This site on a metal-binding protein from Caulobacteraceae is mostly loops, where exposed backbone and polar side chains lie among methionines, isoleucines and cysteines. A helical minibinder has to cover the greasy groups without stranding the polar ones. All structures and binding outcomes described here are computational predictions, not experimental measurements.

Target sequence: MTRFTPVSPMARRTVLLGAAAAATLLAGCAKAADPLAIQVYKTPVCACCGKWIDALASAGLKPRVSVLNDLTSVRATYGVPDALSSCHTARIGGYTIEGHVPPADILRLLRERPKALGLVLPGMPIGSPGMEIAGAPSEPYATLLLLDAKGSTRVFARHG

Starting binder: SIYELIKLYDTDNMTVEEFKEFAFEMQALASLYNKSPVAQQKFQKHLLKLYQEWLAKQEAKQQ

A model of the two together, with the target as the first chain:
């Protein structure tokens, strides 16, 4: 048995392949998030949530739905105060979306990327996406920018 | 009240799909009646409780 190991192209290539594999794995993990993917949390009985989800899909977003019997923990985790809450909560691009927020407002949020927790549309205003009622006039409503978990807001968009 | 109005409907023989559409109609009425976001959220929680009770009754019928 010789004590000398030849310096071979295979040993050098094996080291390079190992480093390239590690870099590929790290790059793959960093690319897991689809920028159009929107994670939606709803209850099993919320039909207006389903209509809103359809509006998201029609606007080119990619909804993924988790059905939960209670959204209190989700809203608490993402800093949505009860006074500003609605019937569903969603996550996209590091932002929280609470309520029947128009898809165009979500797309604008993702373009502008303001320093905020996300968007809220409190309650279920008649005429907001998913709350269209035949024979009922649409109400004016505003999408609010949620600035912090204490419930500070600014108007983001006015509708109606 | 909208809570009392729900009691006027016979839900016992609805399908799951019919119950969900009924719940939407009741939420729409509640939202027309009361513009408070907190009140609308409370009513949504009430509809979830009714759904869970209704589902348990449907499962008991199959036994």
């Amino acid at each position: 048995m010789t004590r000398f190991t030849p310096v071979s192209p295979m040993a050098r290539r094996t080291v390079l392949l190992g480093a390239a594999a590690a870099a590929t794995l790290l790059a793959g993990c960093a690319k897991a998030a689809d920028p159009l993917a929107i994670q939606v949390y709803k209850t099993p009985v919320c039909a207006c949530c389903g209509k809103w989800i359809d509006a998201l899909a029609s606007a080119g977003l990619k909804p993924r739905v988790s059905v939960l019997n209670d959204l209190t923990s989700v809203r608490a985790t993402y800093g949505v105060p009860d006074a500003l809450s609605s019937c569903h909560t969603a996550r996209i691009g590091g932002y929280t979306i609470e309520g029947h927020v128009p898809p165009a407002d979500i797309l604008r949020l993702l373009r502008e990327r303001p320093k905020a927790l996300g968007l809220v549309l409190p309650g279920m205003p008649i005429g907001s996406p998913g709350m269209e009622i035949a024979g009922a006039p649409s109400e004016p409503y505003a999408t609010l920018l949620l600035l912090d978990a204490k419930g500070s807001t600014r108007v983001f968009a006015r509708h109606g | 009240s909208i809570y009392e109005l729900i009691k006027l409907y016979d839900t016992d023989n609805m399908t799951v799909e019919e119950f969900k559409e009924f719940a939407f109609e009741m939420q729409a009425l509640a939202s027309l009646y009361n513009k408070s976001p907190v009140a609308q959220q409370k009513f949504q929680k009430h509809l979830l409780k009714l759904y869970q009770e209704w589902l348990a009754k449907q499962e008991a019928k199959q036994q």

The binder meets the target mainly through its second helix (including positions 19 to 32) and its third (from 37 onward). Mutations are always in the binder, and each round modifies the template, the best design so far.

## Round 1

Binder E21 grazes target K51, and Q27 rests on target M124. What does E21→A + Q27→L do?

The calculation disfavors it. L27 still meets M124, but A21 has no lasting partner, and packing on target V45, K51 and E139 is lost elsewhere. A greasier residue at 27 seems to add little.

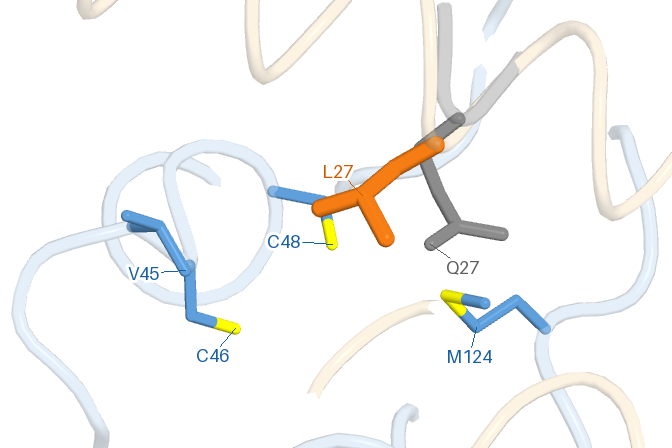
Q27→L near target M124, with the old side chain gray, the new one orange and target residues blue. Dashes in these pictures mark polar contacts in a single prediction; the description keeps to bonds found in a majority of the models.

## Round 2

F24 covers target A47, C48, K51 and I133, while A28 touches only I133. How does F24→L + A28→L fare?

It is expected to help, and becomes the template. L24 gives up I133, but L28 spans both M131 and I133, and binder S31 settles against target I126. The two leucines probably share this nonpolar surface more effectively.

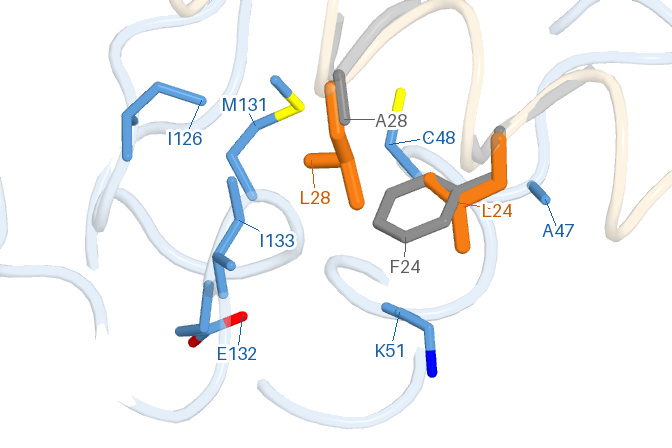
F24→L + A28→L beside target A47, C48, M131 and I133.

## Round 3

L24 lies on target A47, C48 and K51, and L32 on target I126. What follows from L24→F + L32→F?

A much weaker binder is expected. F24 keeps the same partners, but F32 finds none, and binder K20 loses its hydrogen bond to target P44's backbone. The rings may shift the helix.

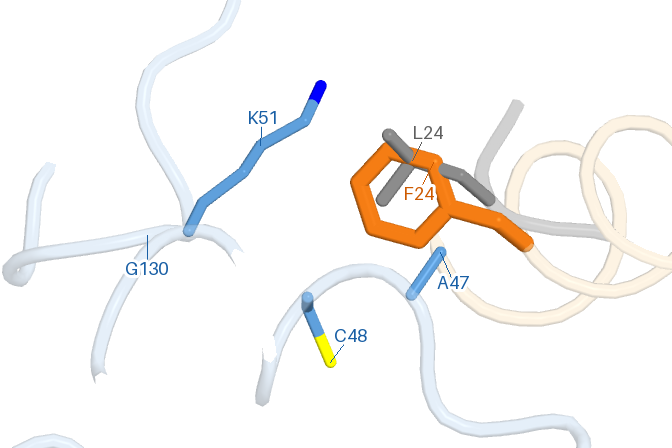
L24→F beside target A47, C48 and K51.

## Round 4

Q27 and S31 sit against target M124 and I126, respectively. What about Q27→Y + S31→Y?

The calculation strongly disfavors the pair and finds no reliable binding arrangement. Two large rings a helical turn apart may crowd this loop.

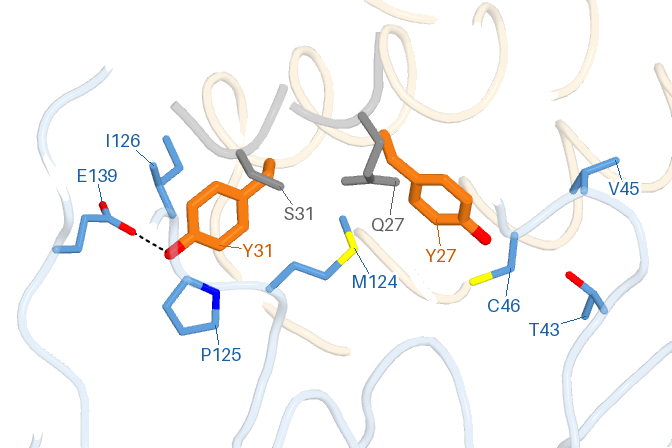
Q27→Y + S31→Y near target M124 and I126.

## Round 5

L28 contacts target M131 and I133, and P37 nestles against target P122 and G123. How does L28→I + P37→F compare?

It is expected to hurt badly, and the docking becomes uncertain. Isoleucine's branching near the backbone or phenylalanine's bulk could be responsible.

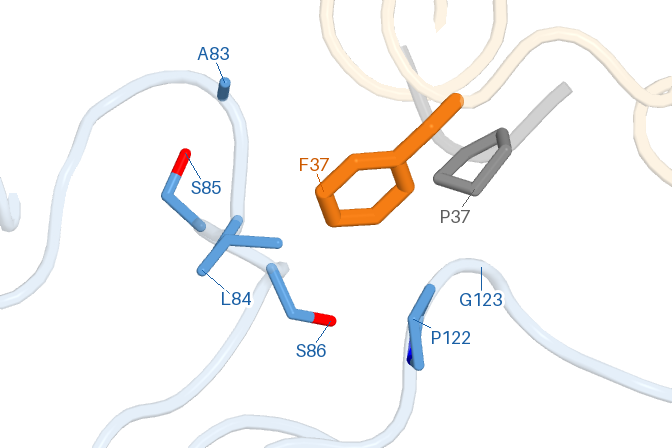
P37→F near target P122 and G123.

## Round 6

L28 bridges target M131 and I133, while binder Q44 skims several target residues, including T43 and C87. What comes of L28→A + Q44→E?

This variant is expected to bind far more weakly. E44 hydrogen-bonds to T43, but A28 no longer reaches M131. Lost packing, or a charge in partly nonpolar surroundings, may outweigh the new bond.

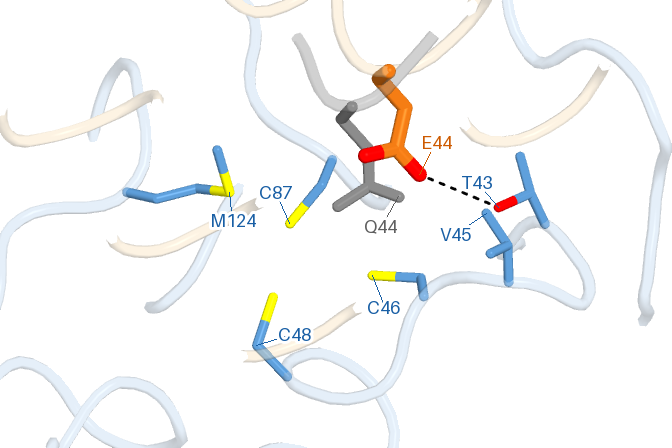
Q44→E among target T43, C46, C87 and M124.

## Round 7

K20 hydrogen-bonds to target P44's backbone, and L28 covers target M131 and I133. What is the effect of K20→R + L28→G?

The pair is heavily disfavored by the calculation. R20 loses the bond and only brushes target A47, while G28 hardly meets its neighbors. Glycine probably leaves a gap and may loosen the helix.

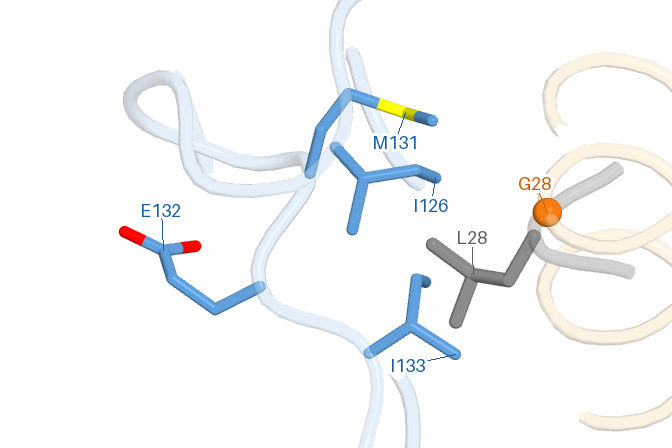
L28→G facing target I126, M131 and I133.

## Round 8

A23 lies at the edge of target V45, and P37 against target P122 and G123. How does A23→L + P37→V turn out?

Expected binding falls sharply. L23 packs on V45 and V37 keeps proline's partners, but binder F19 leaves V45 and K20 loses its backbone bond. Leucine may displace existing contacts.

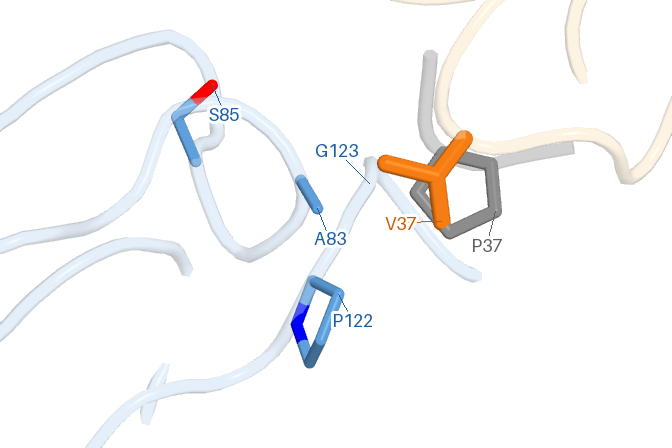
P37→V beside target P122 and G123.

## Round 9

A23 and Q52 make only glancing contact with target V45 and N69, respectively. What happens with A23→K + Q52→H?

It is expected to hurt greatly, with no dependable placement on the target. A long, charged lysine may fit poorly beside valine, though histidine's role is unresolved.

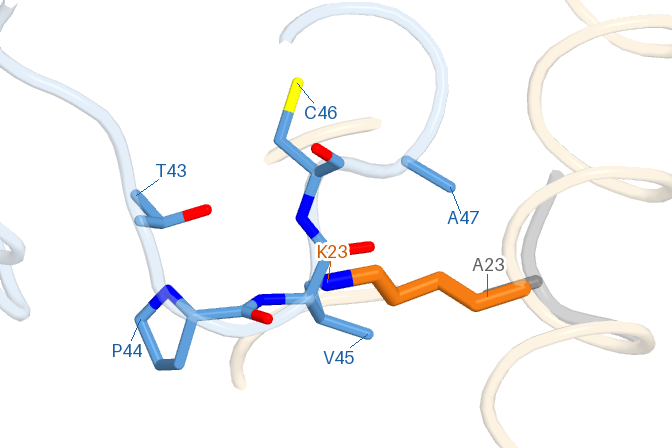
A23→K near target P44 and V45, overlaid on the template's pose.

## Round 10

L32 leans on target I126, and P37 on target P122 and G123. Where does L32→M + P37→R lead?

The calculation strongly disfavors it. M32 moves to target I133, while R37 keeps proline's partners and hydrogen-bonds to target S85 and the backbones of D82 and A83. These contacts do not explain the drop.

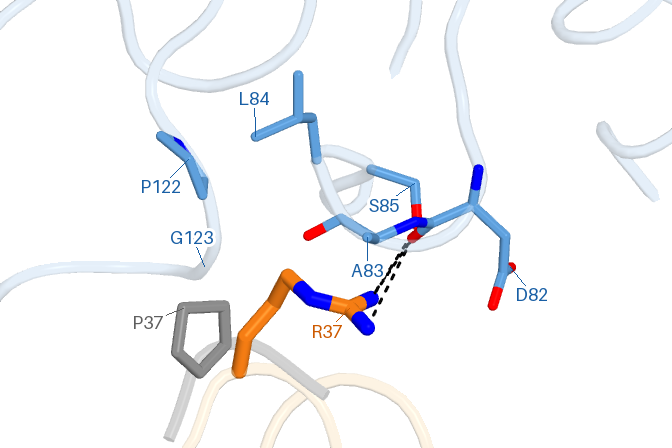
P37→R near target D82, A83 and S85.

## Round 11

P37 meets target P122 and G123, while L47 just reaches target V45. What does P37→L + L47→R bring?

The variant is expected to be a far weaker binder, and its orientation is unsettled. Losing proline's compact shape or introducing charge near V45 could be the cause.

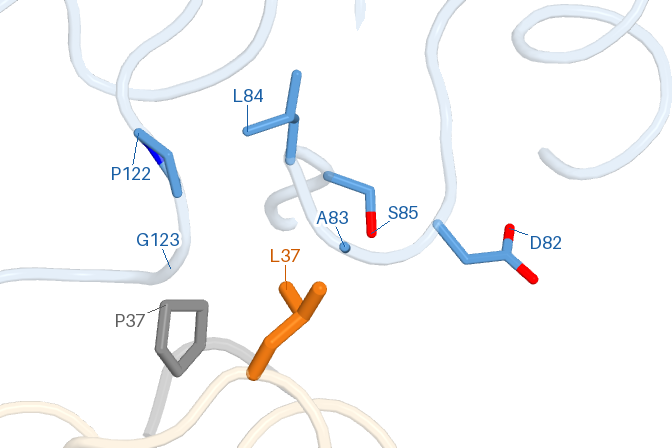
P37→L near target P122 and G123, overlaid on the template's pose.

## Round 12

L28 sits on target M131 and I133, and Q52 grazes target N69. How does L28→M + Q52→P perform?

A large loss in binding is expected. M28 retains both partners, but P52 has none, and binder L48 slips off target P44. Proline within the third helix plausibly distorts it.

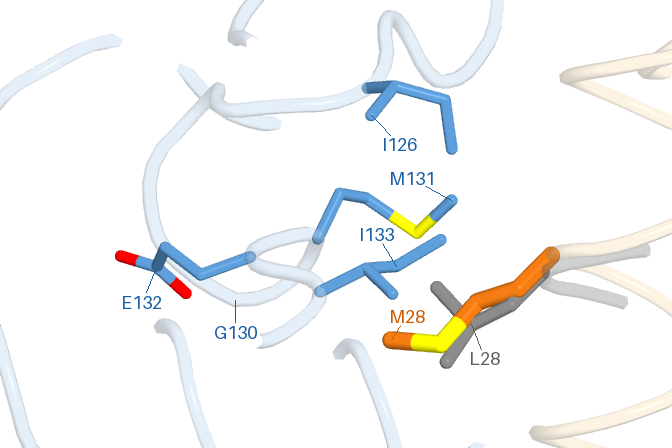
L28→M against target M131 and I133.

## Round 13

Binder Y51 covers target P44 and V45, with Q52 lightly touching target N69. What results from Y51→M + Q52→Y?

The calculation weighs heavily against it and yields no trustworthy complex. Methionine may be a poor substitute for a flat ring against proline, although Y52 could also interfere.

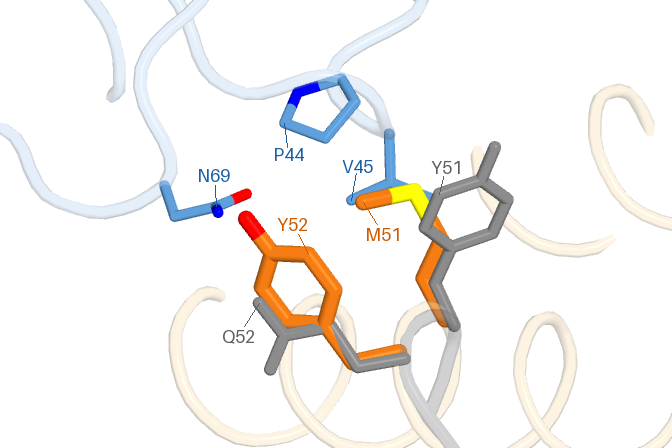
Y51→M + Q52→Y near target P44, V45 and N69, overlaid on the template's pose.

## Round 14

Q27 contacts target M124, and P37 contacts target P122 and G123. What about Q27→T + P37→N?

Expected binding is about unchanged, so the template stays. T27 packs on target M131, and N37 hydrogen-bonds to the target backbone at A83, S85 and G123. These gains may offset bonds lost from binder K20 to P44 and from Q41 to S85.

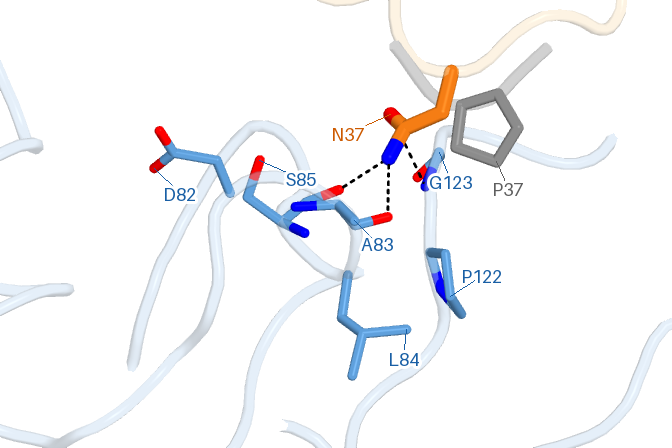
P37→N near target A83, S85 and G123.

## Round 15

S31 touches target I126, and Q41 hydrogen-bonds to target S85. How does S31→A + Q41→L fare?

It is expected to hurt. A31 makes only faint contacts, and L41 rests on target R75. Neither side chain can hydrogen-bond, a likely drawback beside these loops.

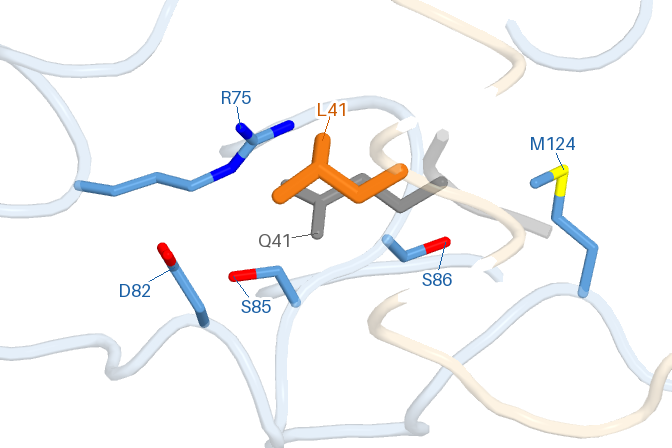
Q41→L near target R75 and S85.

## Round 16

L24 meets target A47, C48 and K51, and L32 meets target I126. What does L24→F + L32→M do?

The calculation disfavors this combination. F24 loses K51, M32 scarcely reaches I126, and binder F19, K20 and S31 lose contacts, as in round 3. Restoring F24 alongside L28 may unseat the helix, though it is never tested alone.

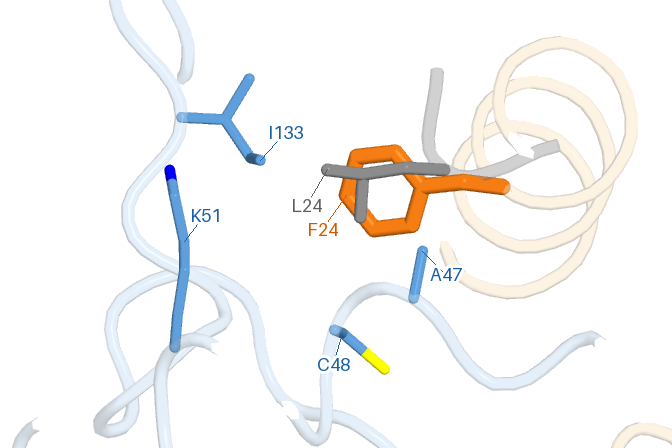
L24→F near target A47, C48 and K51.

## Round 17

Q40 packs on target M124 and hydrogen-bonds to its backbone, while L48 lies across target T43, P44 and V45. What follows from Q40→R + L48→R?

Far weaker binding is expected, and no convincing pose emerges. Long, charged side chains probably suit neither the close backbone contact nor the largely nonpolar patch.

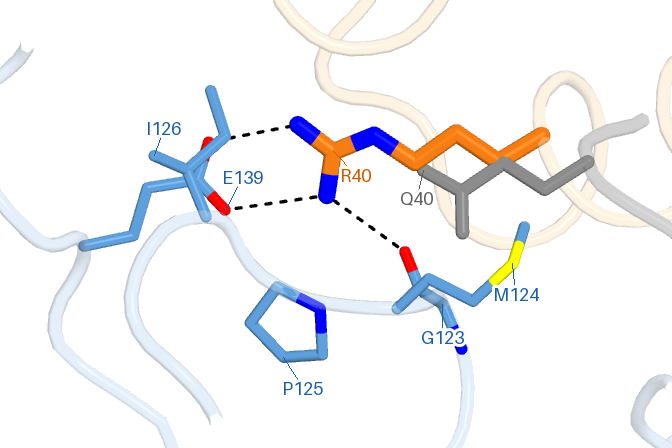
Q40→R beside target G123 and M124.

## Round 18

V38 has no lasting target partner, and Q41 hydrogen-bonds to target S85. How does V38→L + Q41→N compare?

It is strongly favored by the calculation and becomes the template. N41 bonds to both the side chain and backbone of S85 and packs on target S86, while L38 only brushes target D82. Binder S31 gains a bond to target M124's backbone, and Q44 packs on M124. The shorter amide may let the binder sit closer, though neither mutation is tested separately.

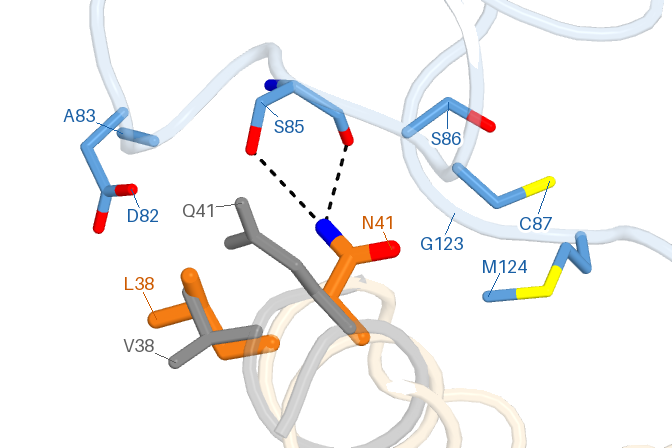
V38→L + Q41→N near target D82, S85 and S86.

## What the target wants

The best design carries F24→L + A28→L + V38→L + Q41→N. It has a confidently modeled interface and is expected to be a much stronger binder than the start.

Final binder: SIYELIKLYDTDNMTVEEFKEFALEMQLLASLYNKSPLAQNKFQKHLLKLYQEWLAKQEAKQQ

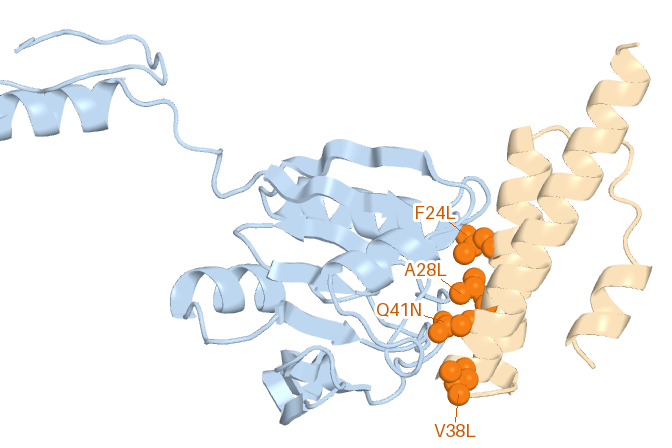
The final complex, with the target pale blue, the binder pale orange and the changed side chains as orange spheres.

The predictions favor leucines at binder positions 24, 28 and 32, covering target A47, C48, M131, I133 and I126. Binder F19, L48 and Y51 supply nonpolar cover around target P44 and V45.

Along the loops, they favor neutral polar side chains: S31 and Q40 for target M124's backbone, and N41, introduced with L38, for target S85. Binder K20 bonds to target P44's backbone, and K35 pairs with target E139. Position 37 appears to suit proline, with asparagine tolerated alongside T27.

Since mutations come in pairs, individual blame is uncertain. Still, the predictions argue against extra aromatic bulk on the second helix, shrinking L28, large residues at 37, proline at 52, and new charges against nonpolar patches.